Point mutations in a minibinder against a bacterial peptidase A2 domain-containing protein

The starting design is a 63-residue minibinder that lays two helices against strands and loops of its target, a bacterial peptidase A2 domain-containing protein. All structures and binding outcomes described here come from computation, and none has been measured.

Target sequence: MKIHVREGLPFVTVALVYQGKKLELAEVLIDTGSAGTIFSSDKVASIGLVAEPHDPIHQIRGVGGYEFVFIKRINGLIMGTVEVNDFEIEIGAMDYGFGIEGIIGMDFLRQGKIIIDLERLELKEGNK

Starting binder sequence: PRKTVKFRKKDPHFLQMILVKMKYVADKVEKGENQEDAFETFKEIVELMGEYIGNLEEELEAQ

Structure prediction before any mutation:
């Protein structure tokens, strides 16, 4: 999987699978400093990822201060050849500018056994 | 430098989440259904609003 660098930061394409629908997002930041994986509410609403009464709500500390997210469990998160099924994501406003559509955090990177090669600008599955 | 109007998407996002919960509570109370769950949801709303107000107070102190 190729990393594209934008403003000095590593971005990748991912696909979310939810209730039989698939959404591809091209501007997702790789952030080993984030424990969780978060996506923009504006971007994911199209496949039905919208707030519901019993969705858990958490406060997280983001770049712009504290923000609230709601929690969804999606059928799959796909990054290149790596797919993690039955995966928990955070959904927030993500008002960071520059078209950031999501953040892949340590939860996905560890579960997917991802190796980040910054010399070659690529992501690899660690047991392959 | 020109001053531009800054829109904070996180505030409408929070309020939309709260509104979804409030609508659920109001519906269940009106219908007399799921009263224990509705009350638990109401308590969650109160807690979230308290946290949100705390965030606003912190932001004002940082200015």
């Amino acid at each position: 999987m190729k990393i594209h660098v934008r403003e000095g930061l590593p971005f990748v394409t991912v696909a979310l699978v939810y209730q039989g629908k698939k959404l591809e997002l091209a501007e997702v930041l790789i952030d080993t400093g984030s424990a969780g994986t978060i996506f923009s509410s504006d971007k994911v609403a199209s496949i039905g990822l919208v707030a519901e009464p019993h969705d858990p709500i958490h406060q997280i500390r983001g770049v712009g201060g504290y923000e609230f997210v709601f929690i969804k469990r999606i059928n799959g998160l796909i990054m290149g050849t790596v797919e993690v099924n039955d995966f928990e994501i955070e959904i927030g406003a993500m008002d960071y500018g520059f078209g950031i559509e999501g953040i892949i955090g340590m939860d996905f990177l560890r579960q997917g056994k991802i190796i980040i090669d910054l010399e070659r600008l690529e992501l690899k599955e660690g047991n392959k | 430098p020109r001053k531009t109007v800054k829109f904070r998407k996180k505030d409408p996002h929070f309020l939309q989440m709260i509104l979804v919960k409030m609508k659920y509570v109001a519906d269940k109370v009106e219908k007399g259904e799921n009263q224990e769950d509705a009350f638990e949801t109401f308590k969650e709303i109160v807690e979230l609003m308290g946290e949100y107000i705390g965030n606003l107070e912190e932001e004002l102190e940082a200015q």

On the binder's first helix, His13, Phe14 and Met17 cover a largely hydrophobic surface that includes target Ile57, Phe68 and Phe70, while Val20, Lys21 and Tyr24 meet the target loop around Pro53. The second helix runs alongside, from binder Asp37 at target His54 to binder Asn55 at target Gln59 and Tyr66. Each mutant is made from, and compared with, the best design so far, termed the parent.

1. For the Glu51Gln mutant, predicted affinity holds steady. Both side chains rest against target Phe68 from the second helix, which suggests that this contact does not depend on the negative charge. The parent is retained.

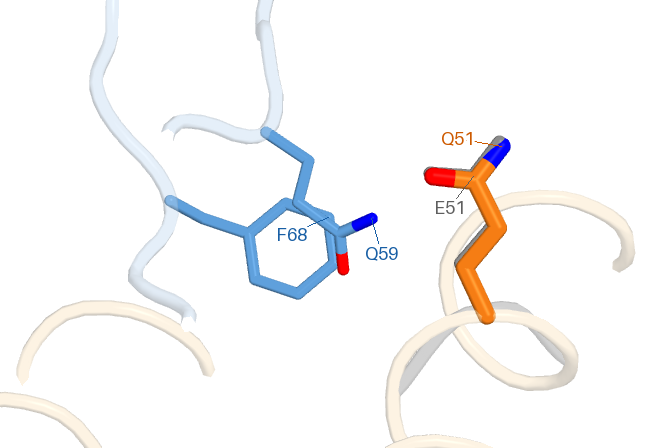
Glu51Gln beside target Gln59 and Phe68, with the old side chain in gray, the new one in orange and target residues in blue. These views use one predicted model apiece and draw its polar contacts as dashes; the text goes by what most predictions agree on, which may be fewer bonds.

2. The binder carrying Tyr24Trp matches the parent in predicted binding. Tryptophan lies against target Pro53 and His54, as tyrosine does. The larger ring finds no additional partner on this loop, and tyrosine stays.

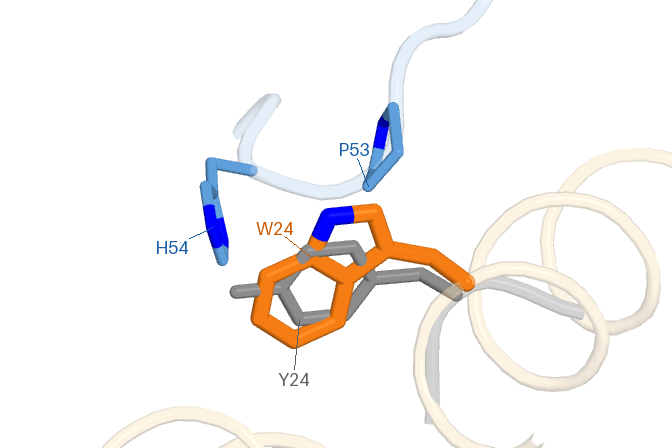
Tyr24Trp with target Pro53 and His54.

3. Relative to the parent, Leu48Ile does not alter the modelled association. Either isomer reaches from the second helix to target Ile57 and Phe68, so this hydrophobic patch seems indifferent to where the side chain branches. Leucine is kept.

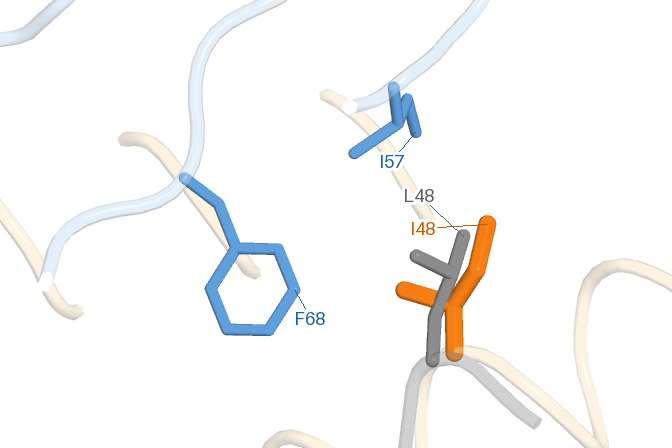
Leu48Ile with target Ile57 and Phe68.

4. For the His13Phe mutant, predicted affinity improves. Histidine sits against target Phe70, Gly92 and Ala93 and hydrogen-bonds to the backbone of Ile91. Phenylalanine gives up that bond, keeps the packing and also reaches target Ser41, while binder Lys10 loses contact with target Glu67. A nonpolar ring probably suits this mostly hydrophobic site well enough to outweigh the losses. This mutant becomes the parent.

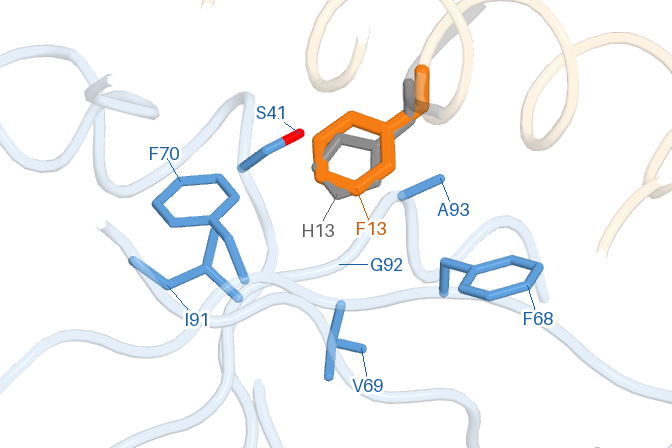
His13Phe among target Ser41, Phe68, Val69, Phe70, Ile91, Gly92 and Ala93.

5. With Glu59Arg, the binder is predicted to bind about as well as the parent. On the second helix, glutamate only grazes target Gly64, and arginine has no lasting partner. Elsewhere, binder Lys10 regains contact with target Glu67 but loses its hydrogen bond to the Tyr66 backbone. The charge reversal is not adopted.

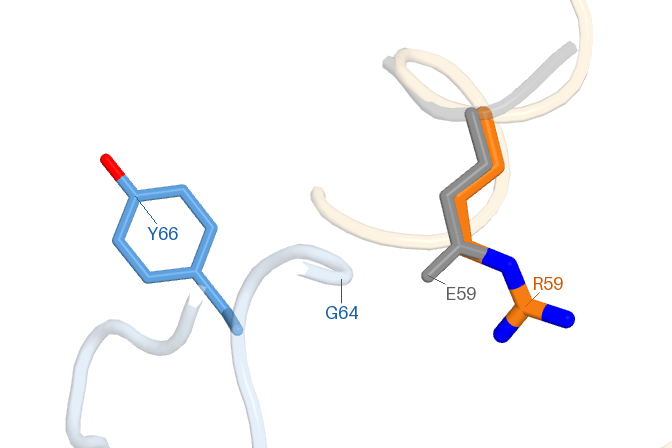
Glu59Arg with target Gly64 and Tyr66.

6. Compared with the parent, Lys6Glu leaves the computed association essentially unchanged. This binder loop position makes no persistent contact with the target under either charge, which probably explains the result. Lysine remains.

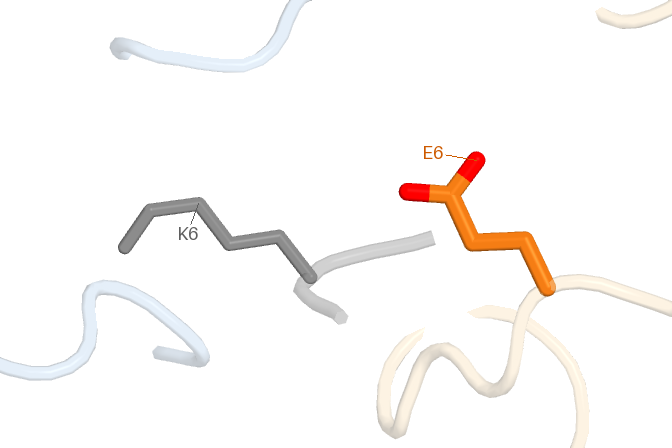
Lys6Glu, with the old binder superposed on the new pose and no target residue near enough to draw.

7. For the Lys21Thr mutant, predicted affinity declines sharply. Lysine extends from the first helix along target Pro53 and Ile57 and hydrogen-bonds to the backbone of Pro53 and Asp55. Threonine keeps none of these contacts, and neighbouring binder Val20 loses touch with target Ala51. The loop appears to need lysine's reach, with a hydrocarbon stem for packing and a terminal amine for the backbone carbonyls. The mutation is rejected.

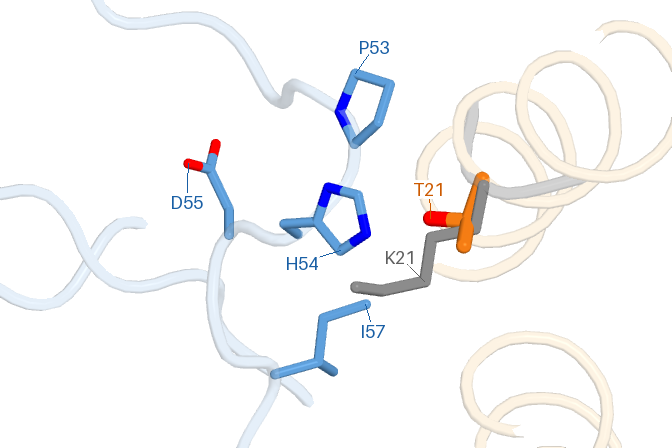
Lys21Thr with target Pro53, His54, Asp55 and Ile57.

8. The binder bearing Lys6Met is on a par with the parent in modelled binding. Methionine, like lysine and glutamate in this loop, does not settle against the target. A hydrophobic side chain seems to offer nothing here, and the parent stands.

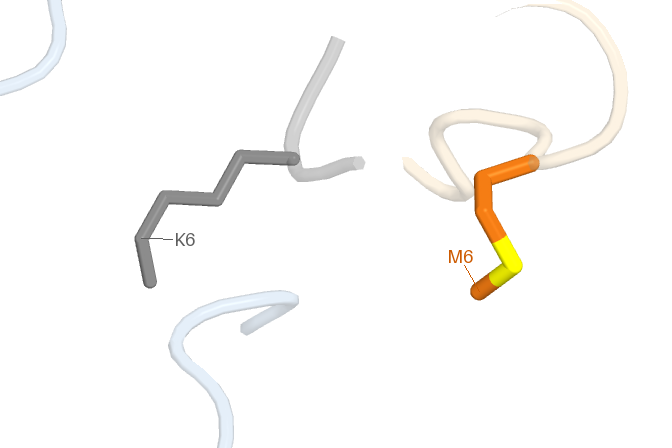
Lys6Met, with the old binder overlaid on the new pose and no target residue within drawing range.

9. Relative to the parent, Thr41Ile strengthens the predicted association. Threonine on the second helix only brushes target His54, whereas isoleucine packs against it. The larger nonpolar side chain plausibly fills space beside a histidine already contacted by binder Tyr24 and Asp37. Thr41Ile joins His13Phe in the parent.

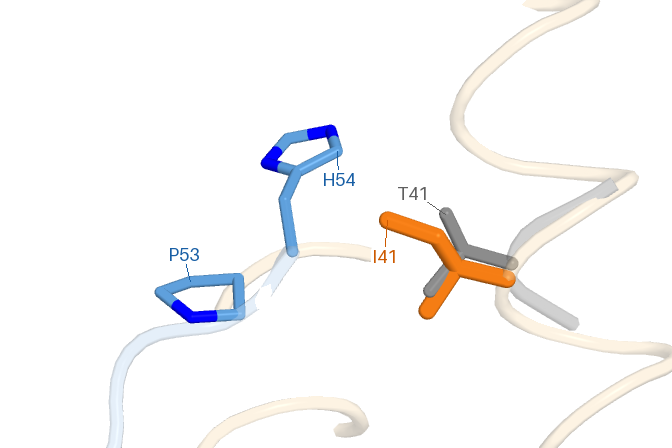
Thr41Ile with target Pro53 and His54.

10. For the Pro12Leu mutant, computed affinity improves. Neither residue has a stable contact with the target, so the contacts do not explain the gain. One possibility is that replacing the conformationally restricted proline helps the first helix present binder Phe13 and Phe14. The mutation is carried forward in the new parent.

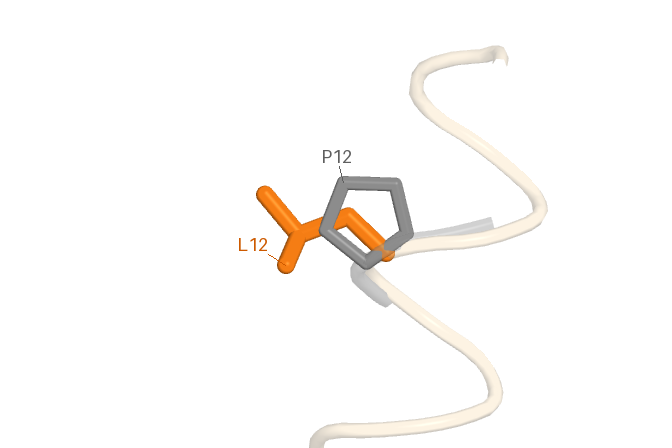
Pro12Leu, with no target residue close enough to be drawn.

11. The binder carrying Glu59Asp matches the parent in predicted binding. In this parent, glutamate makes only glancing contact with target Tyr66, and the shorter aspartate loses even that, apparently without cost. Glutamate is retained.

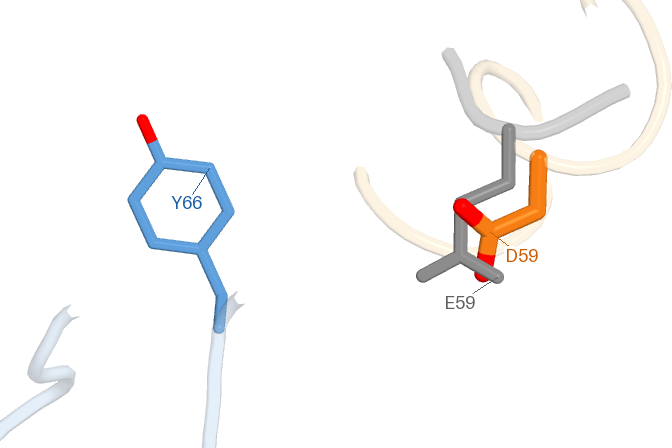
Glu59Asp with target Tyr66.

12. Set against the parent, Leu48Trp makes no clear difference to the modelled association. Tryptophan preserves the contacts with target Ile57 and Phe68 and extends to His58 and Gln59. Target Tyr66 also gains a hydrogen bond from binder Arg8 and packing from binder Lys10. The contacts do not reveal why this broader interface brings no benefit, and leucine stays.

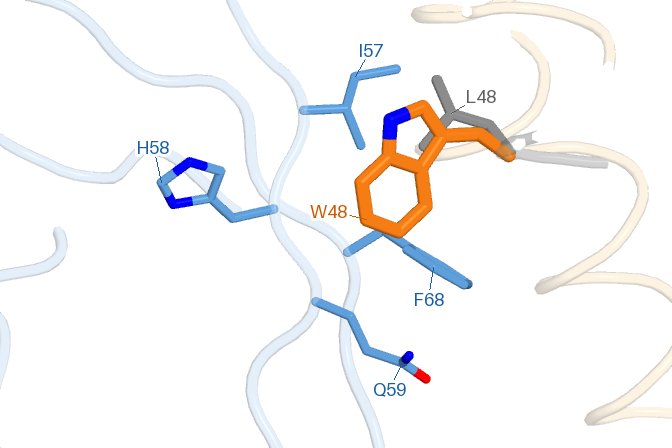
Leu48Trp with target Ile57, His58, Gln59 and Phe68.

13. For the Asn55Gly mutant, predicted affinity stays level. Removing this side chain from the second helix eliminates a hydrogen bond to target Gln59 and packing against Tyr66. These interactions may be worth little, perhaps because water satisfies the polar groups equally well. The parent is unchanged.

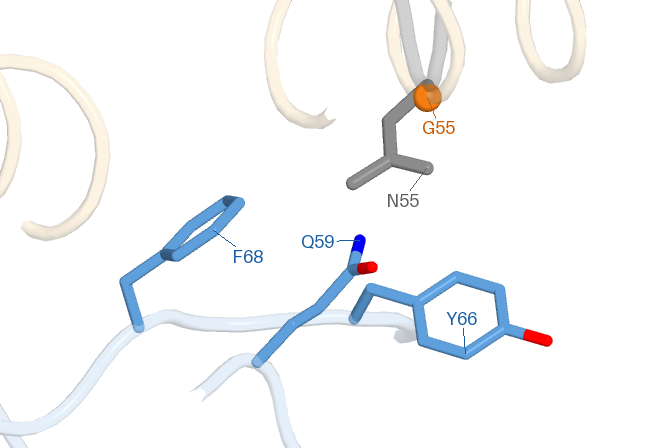
Asn55Gly with target Gln59, Tyr66 and Phe68.

14. With Glu44Asp, the binder is expected to bind much as the parent does. Glutamate on the second helix skims target Asp55, Pro56 and Ile57, while the shorter aspartate holds no contact. Such marginal interactions seem dispensable, and the mutation is not taken forward.

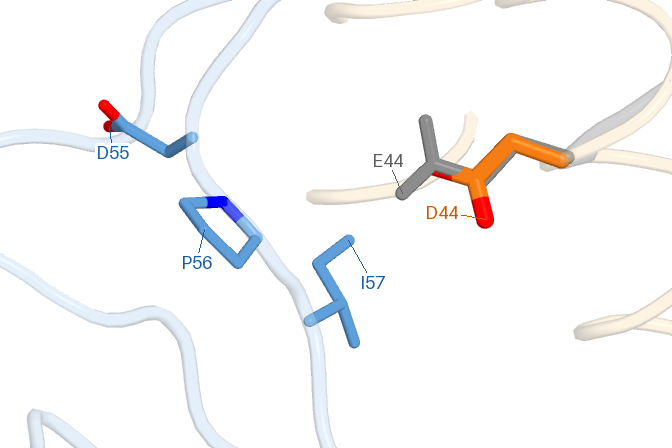
Glu44Asp with target Asp55, Pro56 and Ile57.

15. Relative to the parent, Phe14Arg greatly weakens the predicted association. Arginine still touches target Phe68 and adds a hydrogen bond to the Tyr66 backbone, but binder Tyr52 loses its own contact with Phe68. The likely cause is disruption of an aromatic cluster, with a charge placed in nonpolar surroundings at a cost the new bond cannot repay. Phenylalanine is kept.

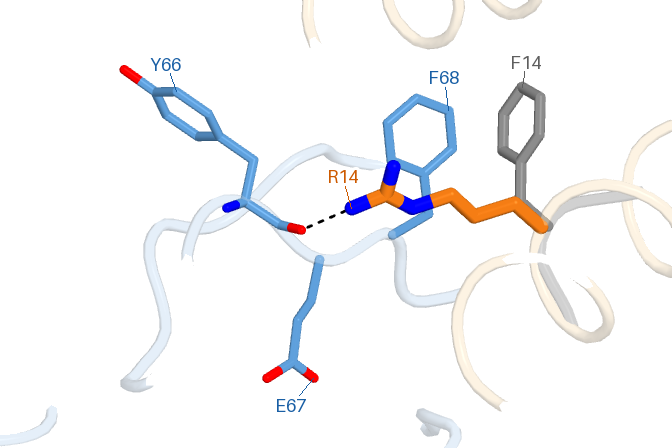
Phe14Arg with target Tyr66, Glu67 and Phe68.

16. The binder bearing Glu51Arg is comparable to the parent in computed binding. Arginine leans on target Phe68, as glutamate and glutamine do. Since negative, neutral and positive residues fare alike, the contact probably relies on their shared aliphatic stem. Glutamate remains.

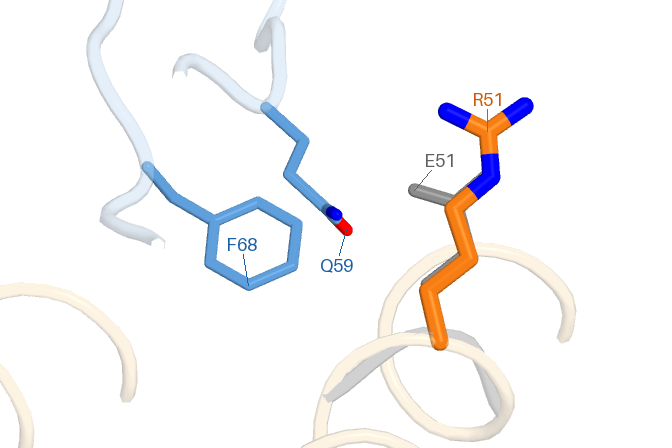
Glu51Arg with target Gln59 and Phe68.

17. Compared with the parent, Glu59Ala does not shift the predicted association. Alanine drops the faint contact with target Tyr66 and is not adopted. Together with arginine and aspartate, it suggests that this position lies outside the effective interface.

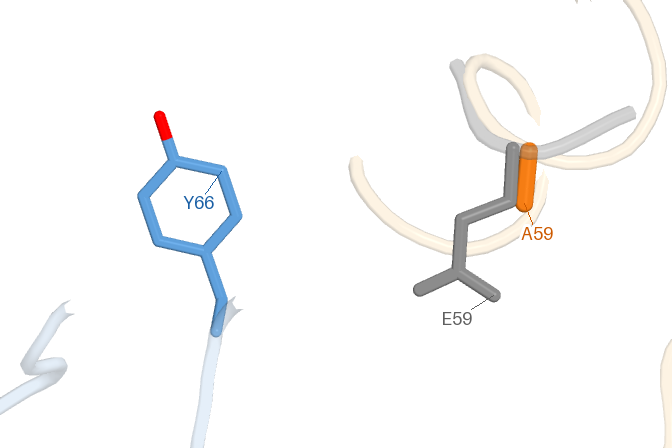
Glu59Ala with target Tyr66.

18. For the Glu58Gln mutant, modelled affinity holds steady. Neither the acid nor the amide engages the target consistently from this late part of the second helix, so the charge presumably matters little. The parent is retained.

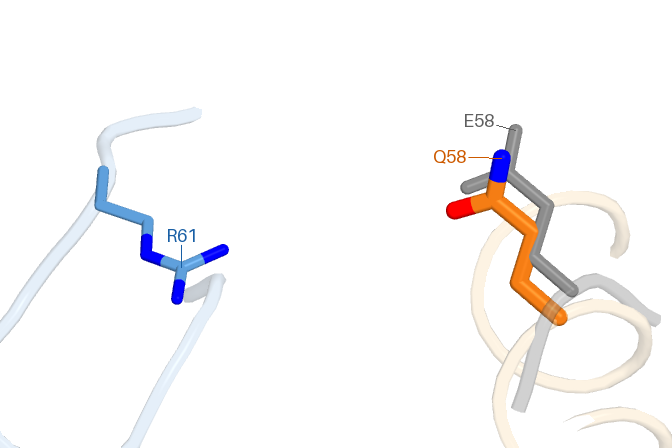
Glu58Gln with target Arg61.

19. The binder carrying Lys9Arg matches the parent in predicted binding. Both residues contact target Asp95 from the first helix, and arginine adds a salt bridge to target Asp42, which lysine makes in the starting design but not in this parent. The cost of desolvating the charges may offset their attraction. Lysine stays.

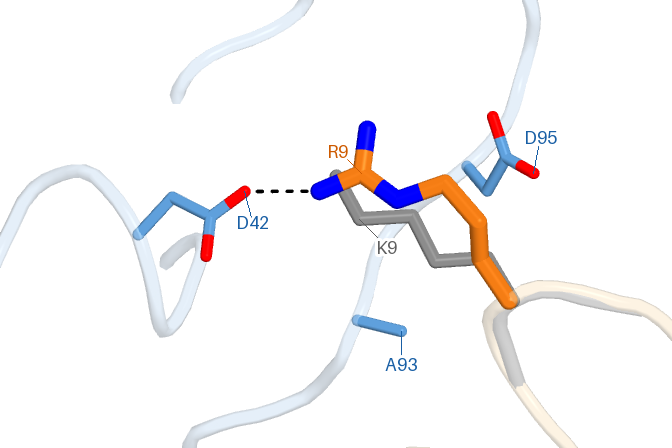
Lys9Arg with target Asp42, Ala93 and Asp95.

The best design overall is Pro12Leu/His13Phe/Thr41Ile. It is predicted to bind far better than the starting design, and its interface is modelled with confidence.

Final binder sequence: PRKTVKFRKKDLFFLQMILVKMKYVADKVEKGENQEDAFEIFKEIVELMGEYIGNLEEELEAQ

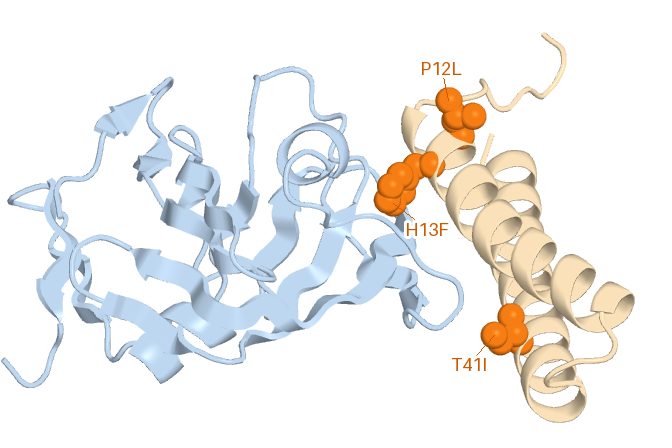
The whole Pro12Leu/His13Phe/Thr41Ile complex, with the target in pale blue, the binder in pale orange and the side chains that differ from the start as orange spheres.

Against this target, the predictions favor hydrophobic cover of the strands combined with a hold on the loop around Pro53 and His54. On the binder, this means phenylalanine at position 13 against target Phe70 and Ile91 to Ala93, phenylalanine at 14 against target Phe68, and the long hydrogen-bond donor lysine at 21 to reach the loop backbone. They also favor nonpolar isoleucine at 41 beside target His54, and leucine over proline at 12, although that effect appears indirect. Binder Met17, Val20, Asp37 and Tyr52 share the interface, but their preferences are untested.

Elsewhere on the binder, the predictions tolerate tyrosine or tryptophan at 24 and leucine, isoleucine or tryptophan at 48, and they are indifferent to the mutations tried at 6, 9, 44, 51, 55, 58 and 59. Extra contacts at the margins do not by themselves raise predicted affinity. The changes to avoid are a short side chain such as threonine at 21 and a charged one such as arginine in place of the aromatic ring at 14.